# Fitting a minibinder to a strand and a helix on a DUF695 protein

An exposed strand edge offers backbone hydrogen bonds, but water can satisfy those too. A binder must displace that water while accommodating the greasy and charged side chains nearby. That is the problem on this DUF695 domain-containing protein from Bacteroidales, where the site spans a strand and a neighbouring helix.

Target sequence: MKYTDKWWSYPAEGDSGKTVIVTGRDCIDDFRESGKYNYRIDVTWRYNSLPDGMPEEEDAEMMEKVTDALLEAFKKDRVAVMTGIYTGDGQRNWVLYTKNLKIFSLVFNKALEPLPTIPFLIEAEEDPEWQEYSHMREETYVPDED

Starting minibinder, 81 residues: MVLFVLPHLIYDPGRGRWRKRFKIIFVPEDDEEMIEKLEELEEEFEELDKDDEEAIEEYNEKFEEVIEEFKEKYGFILPRR

Modelled complex:
């Protein structure tokens, strides 16, 4: 399975009319085509937002630490792959696909041990065709010309 | 912390059927009352007749009550669709 670190970003409009920045992961077809990553996980942090719906600097710095910890953990253990990140309207969402919900959860928890406890909402469902990823990519993809 | 991967059913109006979702939560080991409630939910889901819509709705109400109690105690907010 080839590891990639290529992302696009797109300012979308959320249900409330406020901006939601969608950051999608590119070049992950090997993971999708493997047929092994059949569960989509949504990790959500509801933060106190600025008037435009965006996080304050302190929360944004913590979100970056969480993202980095998860990316490093799942680079070492390919049980899951992060596919997208949504930020706006008072919510931060990390989207991953996993082979196994229990193993994902244990790796997730260990990766975040050094960080302060954050009251994440973690939900999952079967998505063997990667429909969420496909819809997100279709609506937001911005090719990297370089 | 004690890990729970909790199944429940949500109605999919686009497909006209119920589909399974999971909530993943970590509960402090010393909260024995919450752990017992969550273990009871797991047992009730395993015995749930997935063809019985009324039973599904009754289970989901109990599920949401327990999850709301967890949220009030430990502070997470469910995302809105």
């Amino acid at each position: 399975m080839k590891y990639t670190d290529k992302w696009w970003s797109y300012p979308a409009e959320g249900d409330s009319g406020k901006t939601v920045i969608v950051t999608g992961r590119d070049c992950i077809d090997d993971f999708r085509e493997s047929g092994k990553y059949n569960y989509r996980i949504d990790v959500t942090w509801r933060y106190n937002s600025l008037p435009d719906g965006m996080p304050e600097e302190e929360d944004a710095e913590m979100m970056e630490k969480v993202t980095d910890a998860l990316l490093e953990a799942f680079k070492k253990d390919r049980v899951a792959v992060m596919t997208g990140i949504y930020t706006g309207d008072g919510q931060r969402n990390w989207v991953l696909y996993t082979k196994n919900l229990k193993i994902f959860s244990l790796v997730f928890n260990k990766a975040l041990e050094p960080l302060p406890t954050i009251p994440f909402l973690i939900e999952a469902e079967e998505d063997p065709e990667w429909q969420e990823y496909s819809h997100m990519r279709e609506e937001t993809y911005v090719p990297d010309e370089d | 912390m004690v890990l729970f991967v909790l199944p429940h059913l949500i109605y999919d109006p686009g497909r006209g059927r119920w589909r399974k979702r999971f909530k993943i939560i970590f509960v402090p080991e010393d909260d024995e009352e919450m752990i017992e409630k969550l273990e009871e939910l797991e047992e009730e889901f395993e015995e749930l007749d997935k063809d019985d819509e009324e039973a599904i709705e009754e289970y989901n109400e109990k599920f949401e009550e327990v999850i709301e109690e967890f949220k009030e105690k430990y502070g997470f907010i469910l995302p809105r669709r």

All structures and outcomes here come from computational prediction, not measurement. Each candidate is compared with the template, the best design so far. Swaps are always in the binder, and the residues they contact belong to the target.

## Candidate 1

Q: What happens with threonine in place of Arg15, lysine in place of Arg21 and glutamate in place of Ile77? Arg15 grazes the target's Gln131, Arg21 forms salt bridges with Glu123 and Glu125 near the like-charged Arg40, and Ile77 rests on Arg46.

A: The ranking holds steady. Thr15 makes no lasting contact, Lys21 leans on Glu125 and Glu77 brushes Arg46. The lost salt bridges appear dispensable.

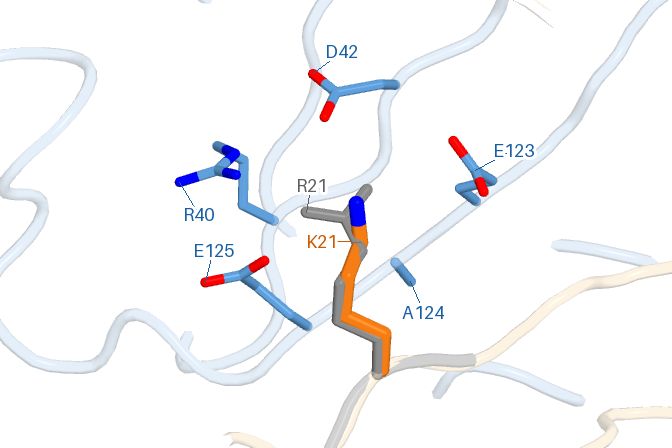
Lysine in place of Arg21 near Arg40, Glu123 and Glu125, with old side chains gray, new ones orange and target residues blue. These views use one predicted model apiece and draw its polar contacts as dashes; the text follows the consensus of the predictions, so the two can differ.

## Candidate 2

Q: How about arginine in place of Leu3 and phenylalanine in place of Leu78? Leu3, on the binder's first strand, meets the target helix at Ser105 and Leu106. The loop residue Leu78 touches Leu121.

A: This underperforms in silico. Arg3 keeps both neighbours and hydrogen-bonds to Ser105, while Phe78 leaves Leu121 and skims Thr117 and Ile118. Charge beside greasy Leu106 may be costly, though either swap could be responsible.

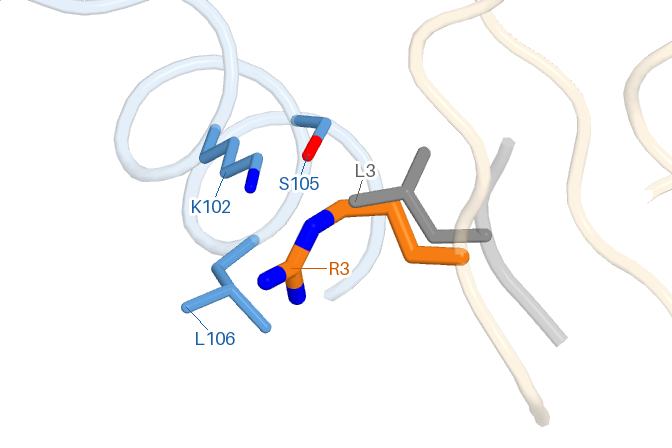
Arginine in place of Leu3, beside Lys102, Ser105 and Leu106.

## Candidate 3

Q: What about methionine in place of Ile24 and threonine in place of Phe26, both on the second strand? Ile24 nestles against the target's Ile122 and shares backbone hydrogen bonding with it. Phe26 covers Ser105 and Asn109.

A: The predicted loss is large, and the binder cannot be placed reliably. These residues may together anchor it across strand and helix.

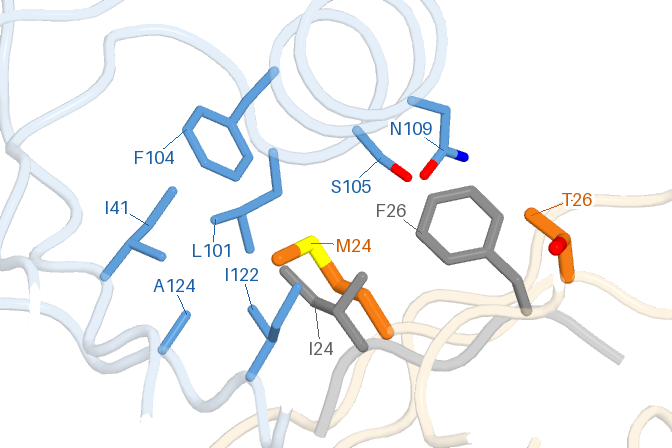
Methionine in place of Ile24 and threonine in place of Phe26, near Ser105, Asn109 and Ile122.

## Candidate 4

Q: What comes of lysine in place of Arg19, which pairs with the target's Glu125, and histidine in place of Phe26, which covers Ser105 and Asn109?

A: It ranks far worse. Lys19 preserves the salt bridge, but His26 holds Asn109 without Ser105. The smaller, more polar ring is the likelier cause.

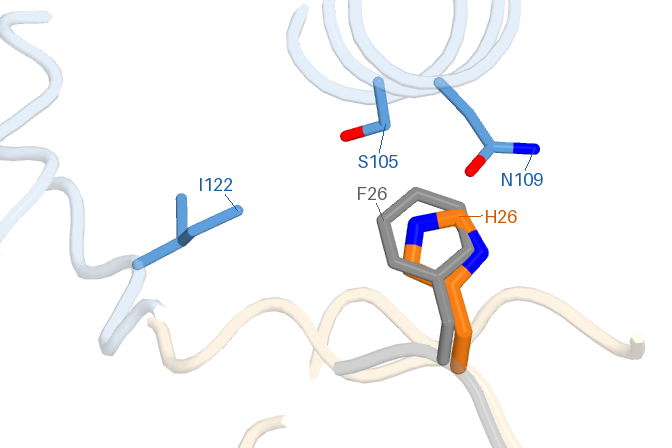
Histidine in place of Phe26, with Ser105, Asn109 and Ile122.

## Candidate 5

Q: And phenylalanine in place of Arg19, the partner of Glu125, with methionine in place of Phe22? Phe22 lies against the target's Tyr39, Leu101 and Ala124, pairing with the Ala124 backbone.

A: The swaps are predicted to be harmless. Phe19 only brushes Glu125. Met22 trades Leu101 for Glu125 but keeps Tyr39 and the backbone pairing, suggesting that a long nonpolar chain can replace the ring.

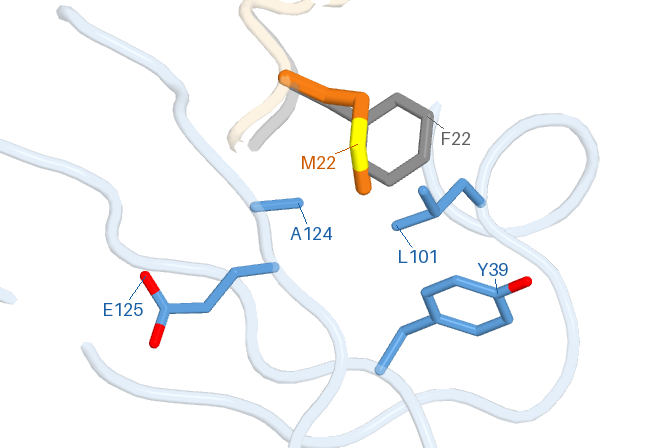
Methionine in place of Phe22, among Tyr39, Leu101, Ala124 and Glu125.

## Candidate 6

Q: What follows from arginine in place of Phe26, over Ser105 and Asn109, and valine in place of Ile77, against Arg46?

A: It underperforms badly in silico, and the binder shifts. Arg26 hydrogen-bonds to Asn109 but loses Ser105, while Val77 grazes Pro119. A polar bond seems a poor substitute for a broad nonpolar face.

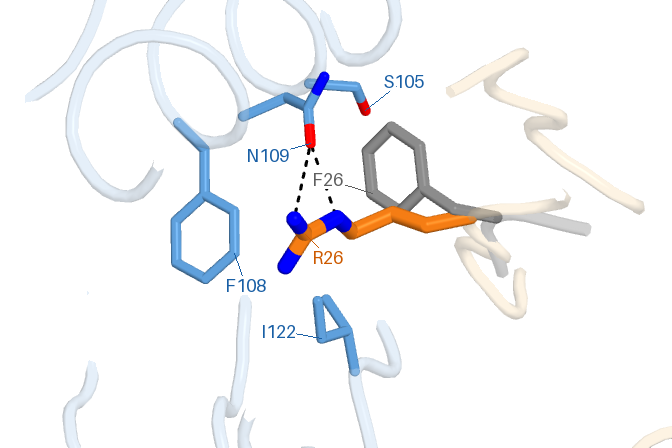
Arginine in place of Phe26, near Ser105, Phe108 and Asn109.

## Candidate 7

Q: How do tyrosine in place of Lys23, leucine in place of Ile77 and aspartate in place of Leu78 fare? Lys23 forms a salt bridge with the target's Glu123, Ile77 touches Arg46 and Leu78 touches Leu121.

A: The ranking barely moves. Tyr23 lies across Leu121 and Glu123, Leu77 reaches Leu121, and Asp78 has no stable partner. New packing may offset what is lost.

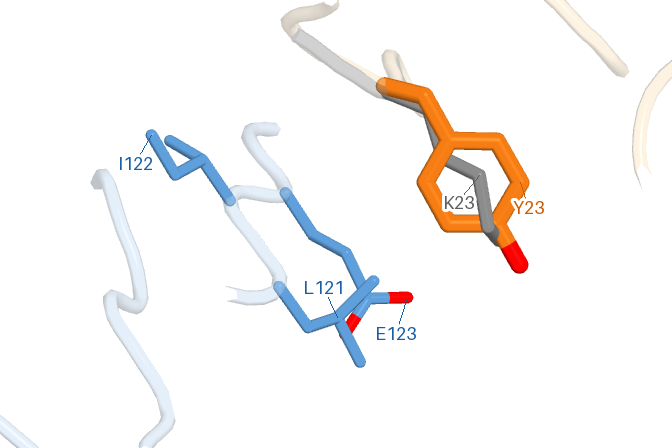
Tyrosine in place of Lys23, beside Leu121, Ile122 and Glu123.

## Candidate 8

Q: What about valine in place of Phe22 and asparagine in place of Phe76? The first ring contacts Tyr39, Leu101 and Ala124. The second, in the binder's tail loop, covers Pro119 and Leu121.

A: A large predicted loss follows. Val22 keeps its backbone pairing but touches only Ala124, and Asn76 just skims Pro119. Both probably leave hydrophobic surface uncovered.

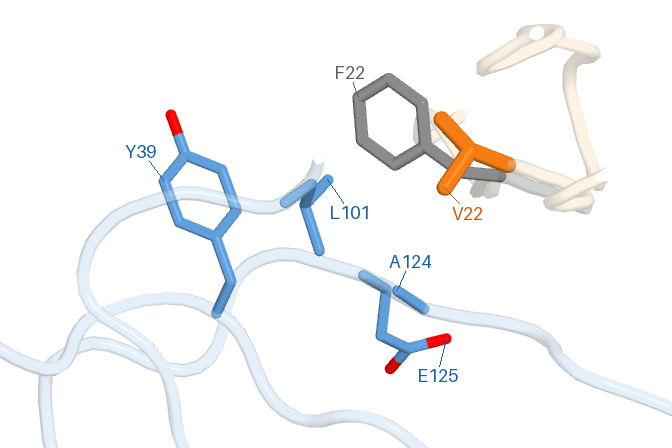
Valine in place of Phe22, with Tyr39, Leu101 and Ala124.

## Candidate 9

Q: What happens with aspartate in place of Lys23, methionine in place of Ile24 and tryptophan in place of Pro79? The originals engage the target's Glu123, Ile122 and Leu121, respectively.

A: The trio is predicted to be very harmful. Asp23 puts negative charge beside Glu123, Met24 touches Leu101 and Ile122, and Trp79 moves to Pro116, Thr117, Ile118 and Phe120. Repulsion is plausible, but the other swaps may contribute.

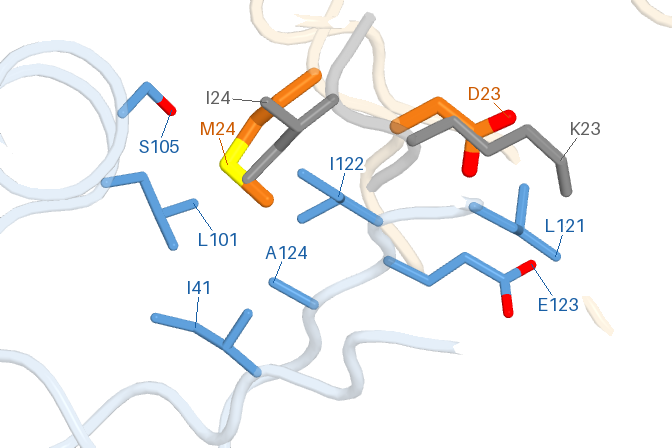
Methionine in place of Ile24 and aspartate in place of Lys23, near Leu101, Ile122 and Glu123.

## Candidate 10

Q: How about leucine in place of Phe26, which covers Ser105 and Asn109, and tyrosine in place of Ile77, which meets Arg46?

A: It ranks worse. Leu26 retains only Asn109, while Tyr77 reaches Phe108 and Phe120 and hydrogen-bonds to Asn109. The milder loss, compared with earlier Phe26 swaps, could reflect leucine's greasiness or tyrosine's added contacts.

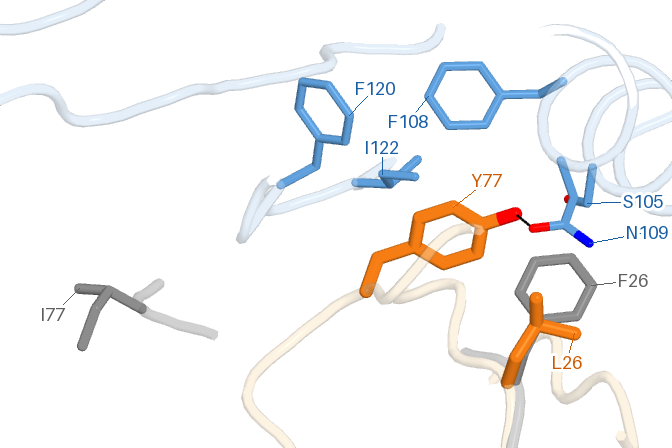
Tyrosine in place of Ile77 and leucine in place of Phe26 near Phe108, Asn109 and Phe120, with the old binder overlaid on the new pose.

## Candidate 11

Q: What comes of histidine in place of Arg15 and alanine in place of both Phe22 and Phe76? Arg15 grazes Gln131, Phe22 contacts Tyr39, Leu101 and Ala124, and Phe76 covers Pro119 and Leu121.

A: This ranks much worse. His15 has no steady partner, Ala22 keeps only backbone pairing with Ala124, and Ala76 touches just Pro119. Methyl groups are probably too small to replace the rings.

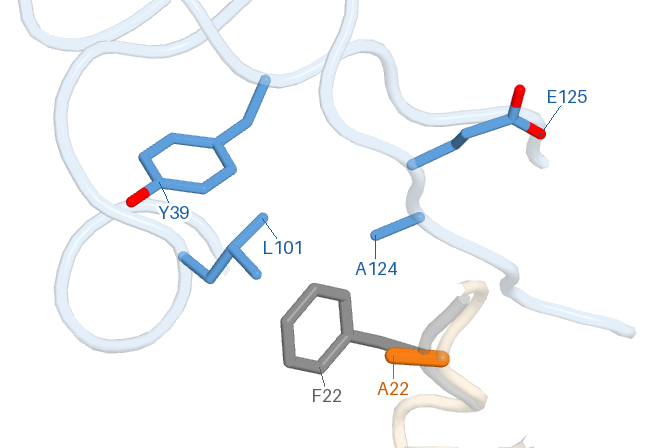
Alanine in place of Phe22, near Tyr39, Leu101 and Ala124.

## Candidate 12

Q: And methionine in place of Arg21, arginine in place of Ile24 and valine in place of Phe26? Arg21 pairs with Glu123 and Glu125, Ile24 with Ile122, and Phe26 covers Ser105 and Asn109.

A: The predicted loss is severe, with no trustworthy binding position. Introducing charge beside Ile122 while shrinking Phe26 may undo the interface's nonpolar centre.

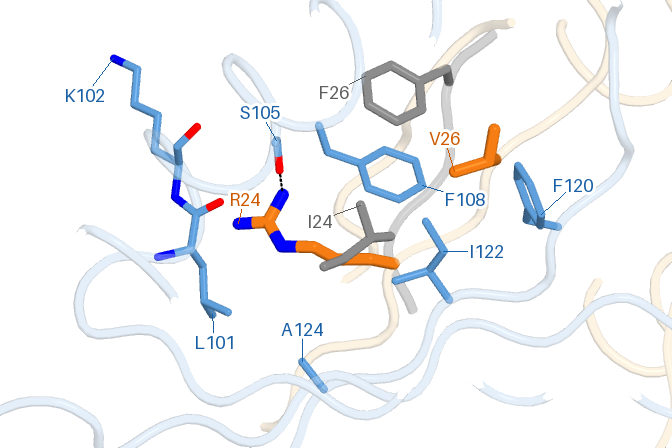
Arginine in place of Ile24 and valine in place of Phe26, near Leu101, Ser105 and Ile122.

## Candidate 13

Q: What about valine in place of Ile77, against Arg46, and histidine in place of Leu78, against Leu121?

A: The pair is neutral in silico. Val77 lightly touches Thr117, Ile118 and Pro119, and His78 skims Asn109 and Thr117. This stretch seems tolerant, which points to Arg26 as candidate 6's problem.

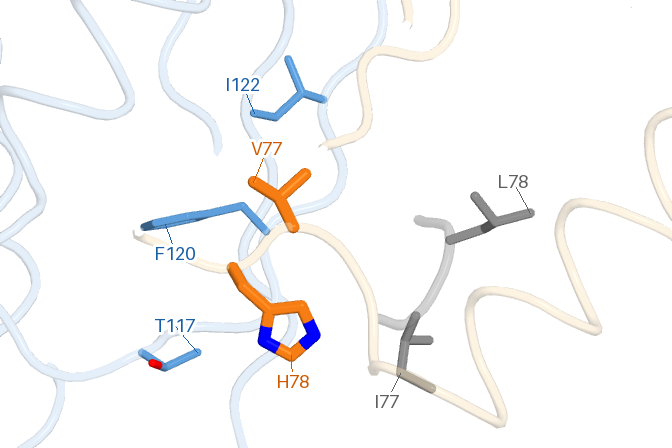
Valine in place of Ile77 and histidine in place of Leu78 near Thr117 and Phe120, with the old binder overlaid on the new pose.

## Candidate 14

Q: How does glycine in place of both Phe22 and Phe76 fare? Phe22 meets Tyr39, Leu101 and Ala124, and Phe76 meets Pro119 and Leu121.

A: It underperforms heavily in silico, and no dependable complex emerges. Glycine removes the side chains and may also loosen the binder's strand.

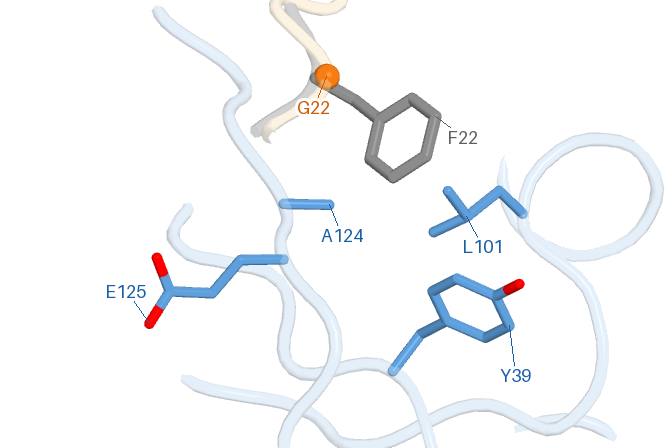
Glycine in place of Phe22 near Tyr39, Leu101 and Ala124, with the variant overlaid on the earlier pose.

## Candidate 15

Q: What follows from glutamine in place of Arg19, leucine in place of Arg21 and tryptophan in place of Phe22? The arginines pair with Glu125, Arg21 also with Glu123, and Phe22 contacts Tyr39, Leu101 and Ala124.

A: The ranking is essentially unchanged. Gln19 disengages and Leu21 rests on Glu125. Trp22 keeps the old contacts and adds Glu125 and Glu126, so there appears to be room for a larger ring.

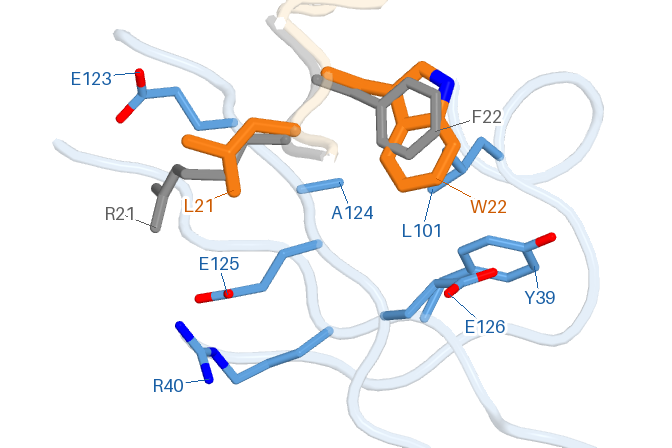
Tryptophan in place of Phe22 and leucine in place of Arg21, near Tyr39, Leu101 and Glu125.

## Candidate 16

Q: What happens with isoleucine in place of both Val5 and Arg21, and proline in place of Ile77? Val5 touches Leu101 and Lys102, Arg21 pairs with Glu123 and Glu125 near Arg40, and Ile77 meets Arg46.

A: This outperforms the template in silico and replaces it, carrying all three swaps forward. Ile5 keeps the same partners, Ile21 lies against both glutamates, and Pro77 grazes Pro119. Isoleucine suits strands and proline may stiffen the loop, but no swap can be credited alone.

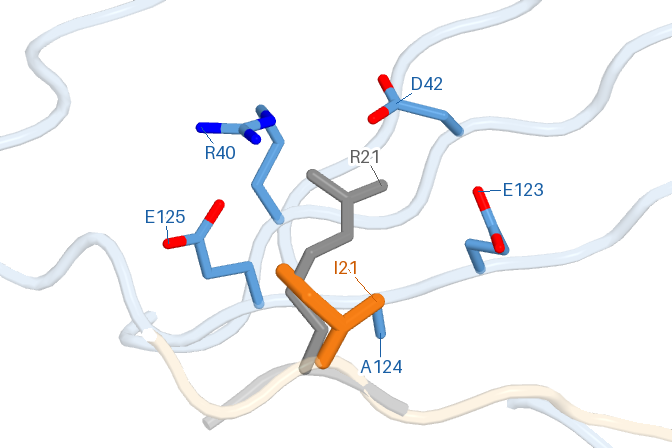
Isoleucine in place of Arg21, near Arg40, Glu123 and Glu125.

## Candidate 17

Q: How about tyrosine in place of Ile21, against Glu123 and Glu125, and asparagine in place of Leu78, which now has no stable partner?

A: The result is a predicted loss, so the template stays. Tyr21 hydrogen-bonds to Glu125 but leaves Glu123, and Asn78 brushes the target's Asn48. These contacts offer no clear explanation.

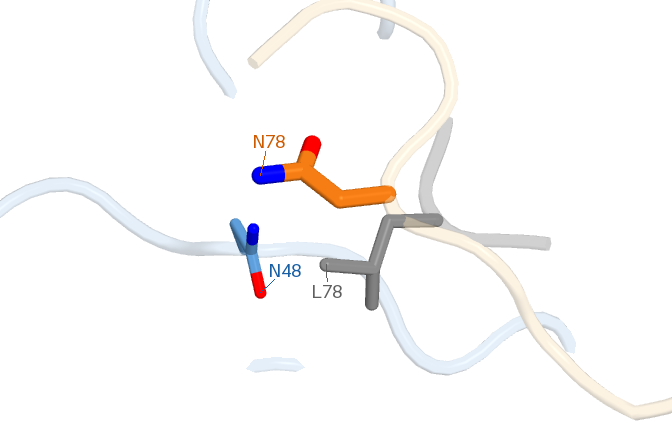
Asparagine in place of Leu78, beside Asn48.

## Candidate 18

Q: What comes of valine in place of Lys23, the salt-bridge partner of Glu123, and glycine in place of Lys71, a helix residue with no steady target contact?

A: It ranks better, and both swaps join the template. The binder shifts, bringing its Pro79 onto the target's Leu121. Val23 only skims Ile122 and Glu123, and Gly71 makes no lasting contact. The benefit may be indirect, through a steadier strand or a repositioned tail.

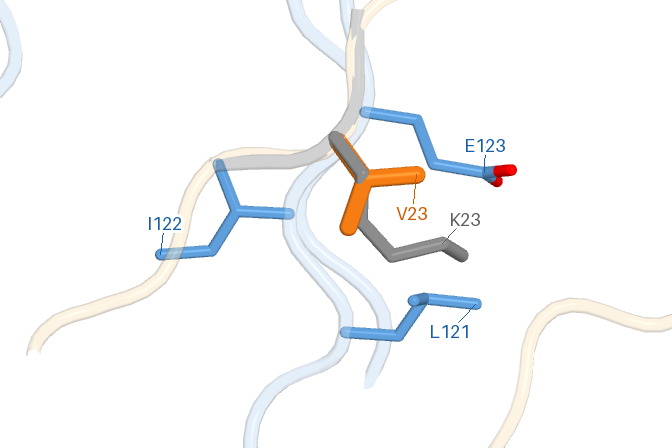
Valine in place of Lys23, beside Leu121, Ile122 and Glu123.

## What this target wants

Candidate 18 is the best overall, ranking far better than the start with a confidently predicted interface. It carries Ile5, Ile21, Val23, Gly71 and Pro77.

Final sequence: MVLFILPHLIYDPGRGRWRKIFVIIFVPEDDEEMIEKLEELEEEFEELDKDDEEAIEEYNEKFEEVIEEFGEKYGFPLPRR

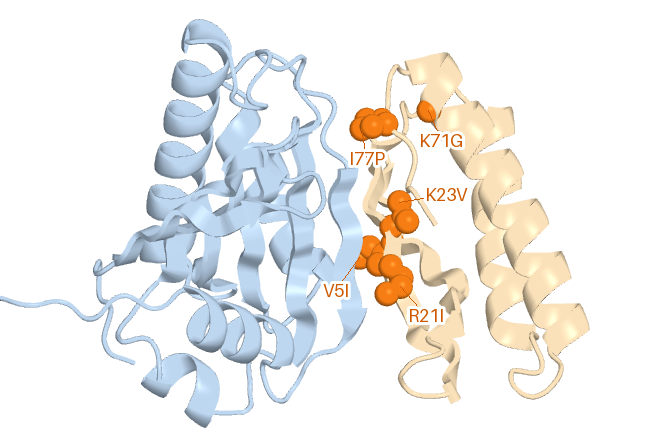
The final complex, with the target pale blue, the binder pale orange and changed side chains as orange spheres.

The predictions favor backbone pairing of binder positions 22 and 24 with the target's Ala124 and Ile122, supported by hydrophobic side chains. Position 22 suits phenylalanine, methionine or tryptophan. Ile24 and Phe26 are best kept, as every candidate changing either ranks worse, though always alongside other swaps. Leu3 and Ile5 supply nonpolar contact with the target helix, while the tail's Pro77 and Pro79 cover Leu121.

Salt bridges from binder positions 19, 21 and 23 look optional, and the best design has branched nonpolar residues at 21 and 23. The predictions argue against shrinking Phe22 and Phe76 together and, more tentatively, against arginine at 3, 24 or 26 and an acid facing the target's Glu123.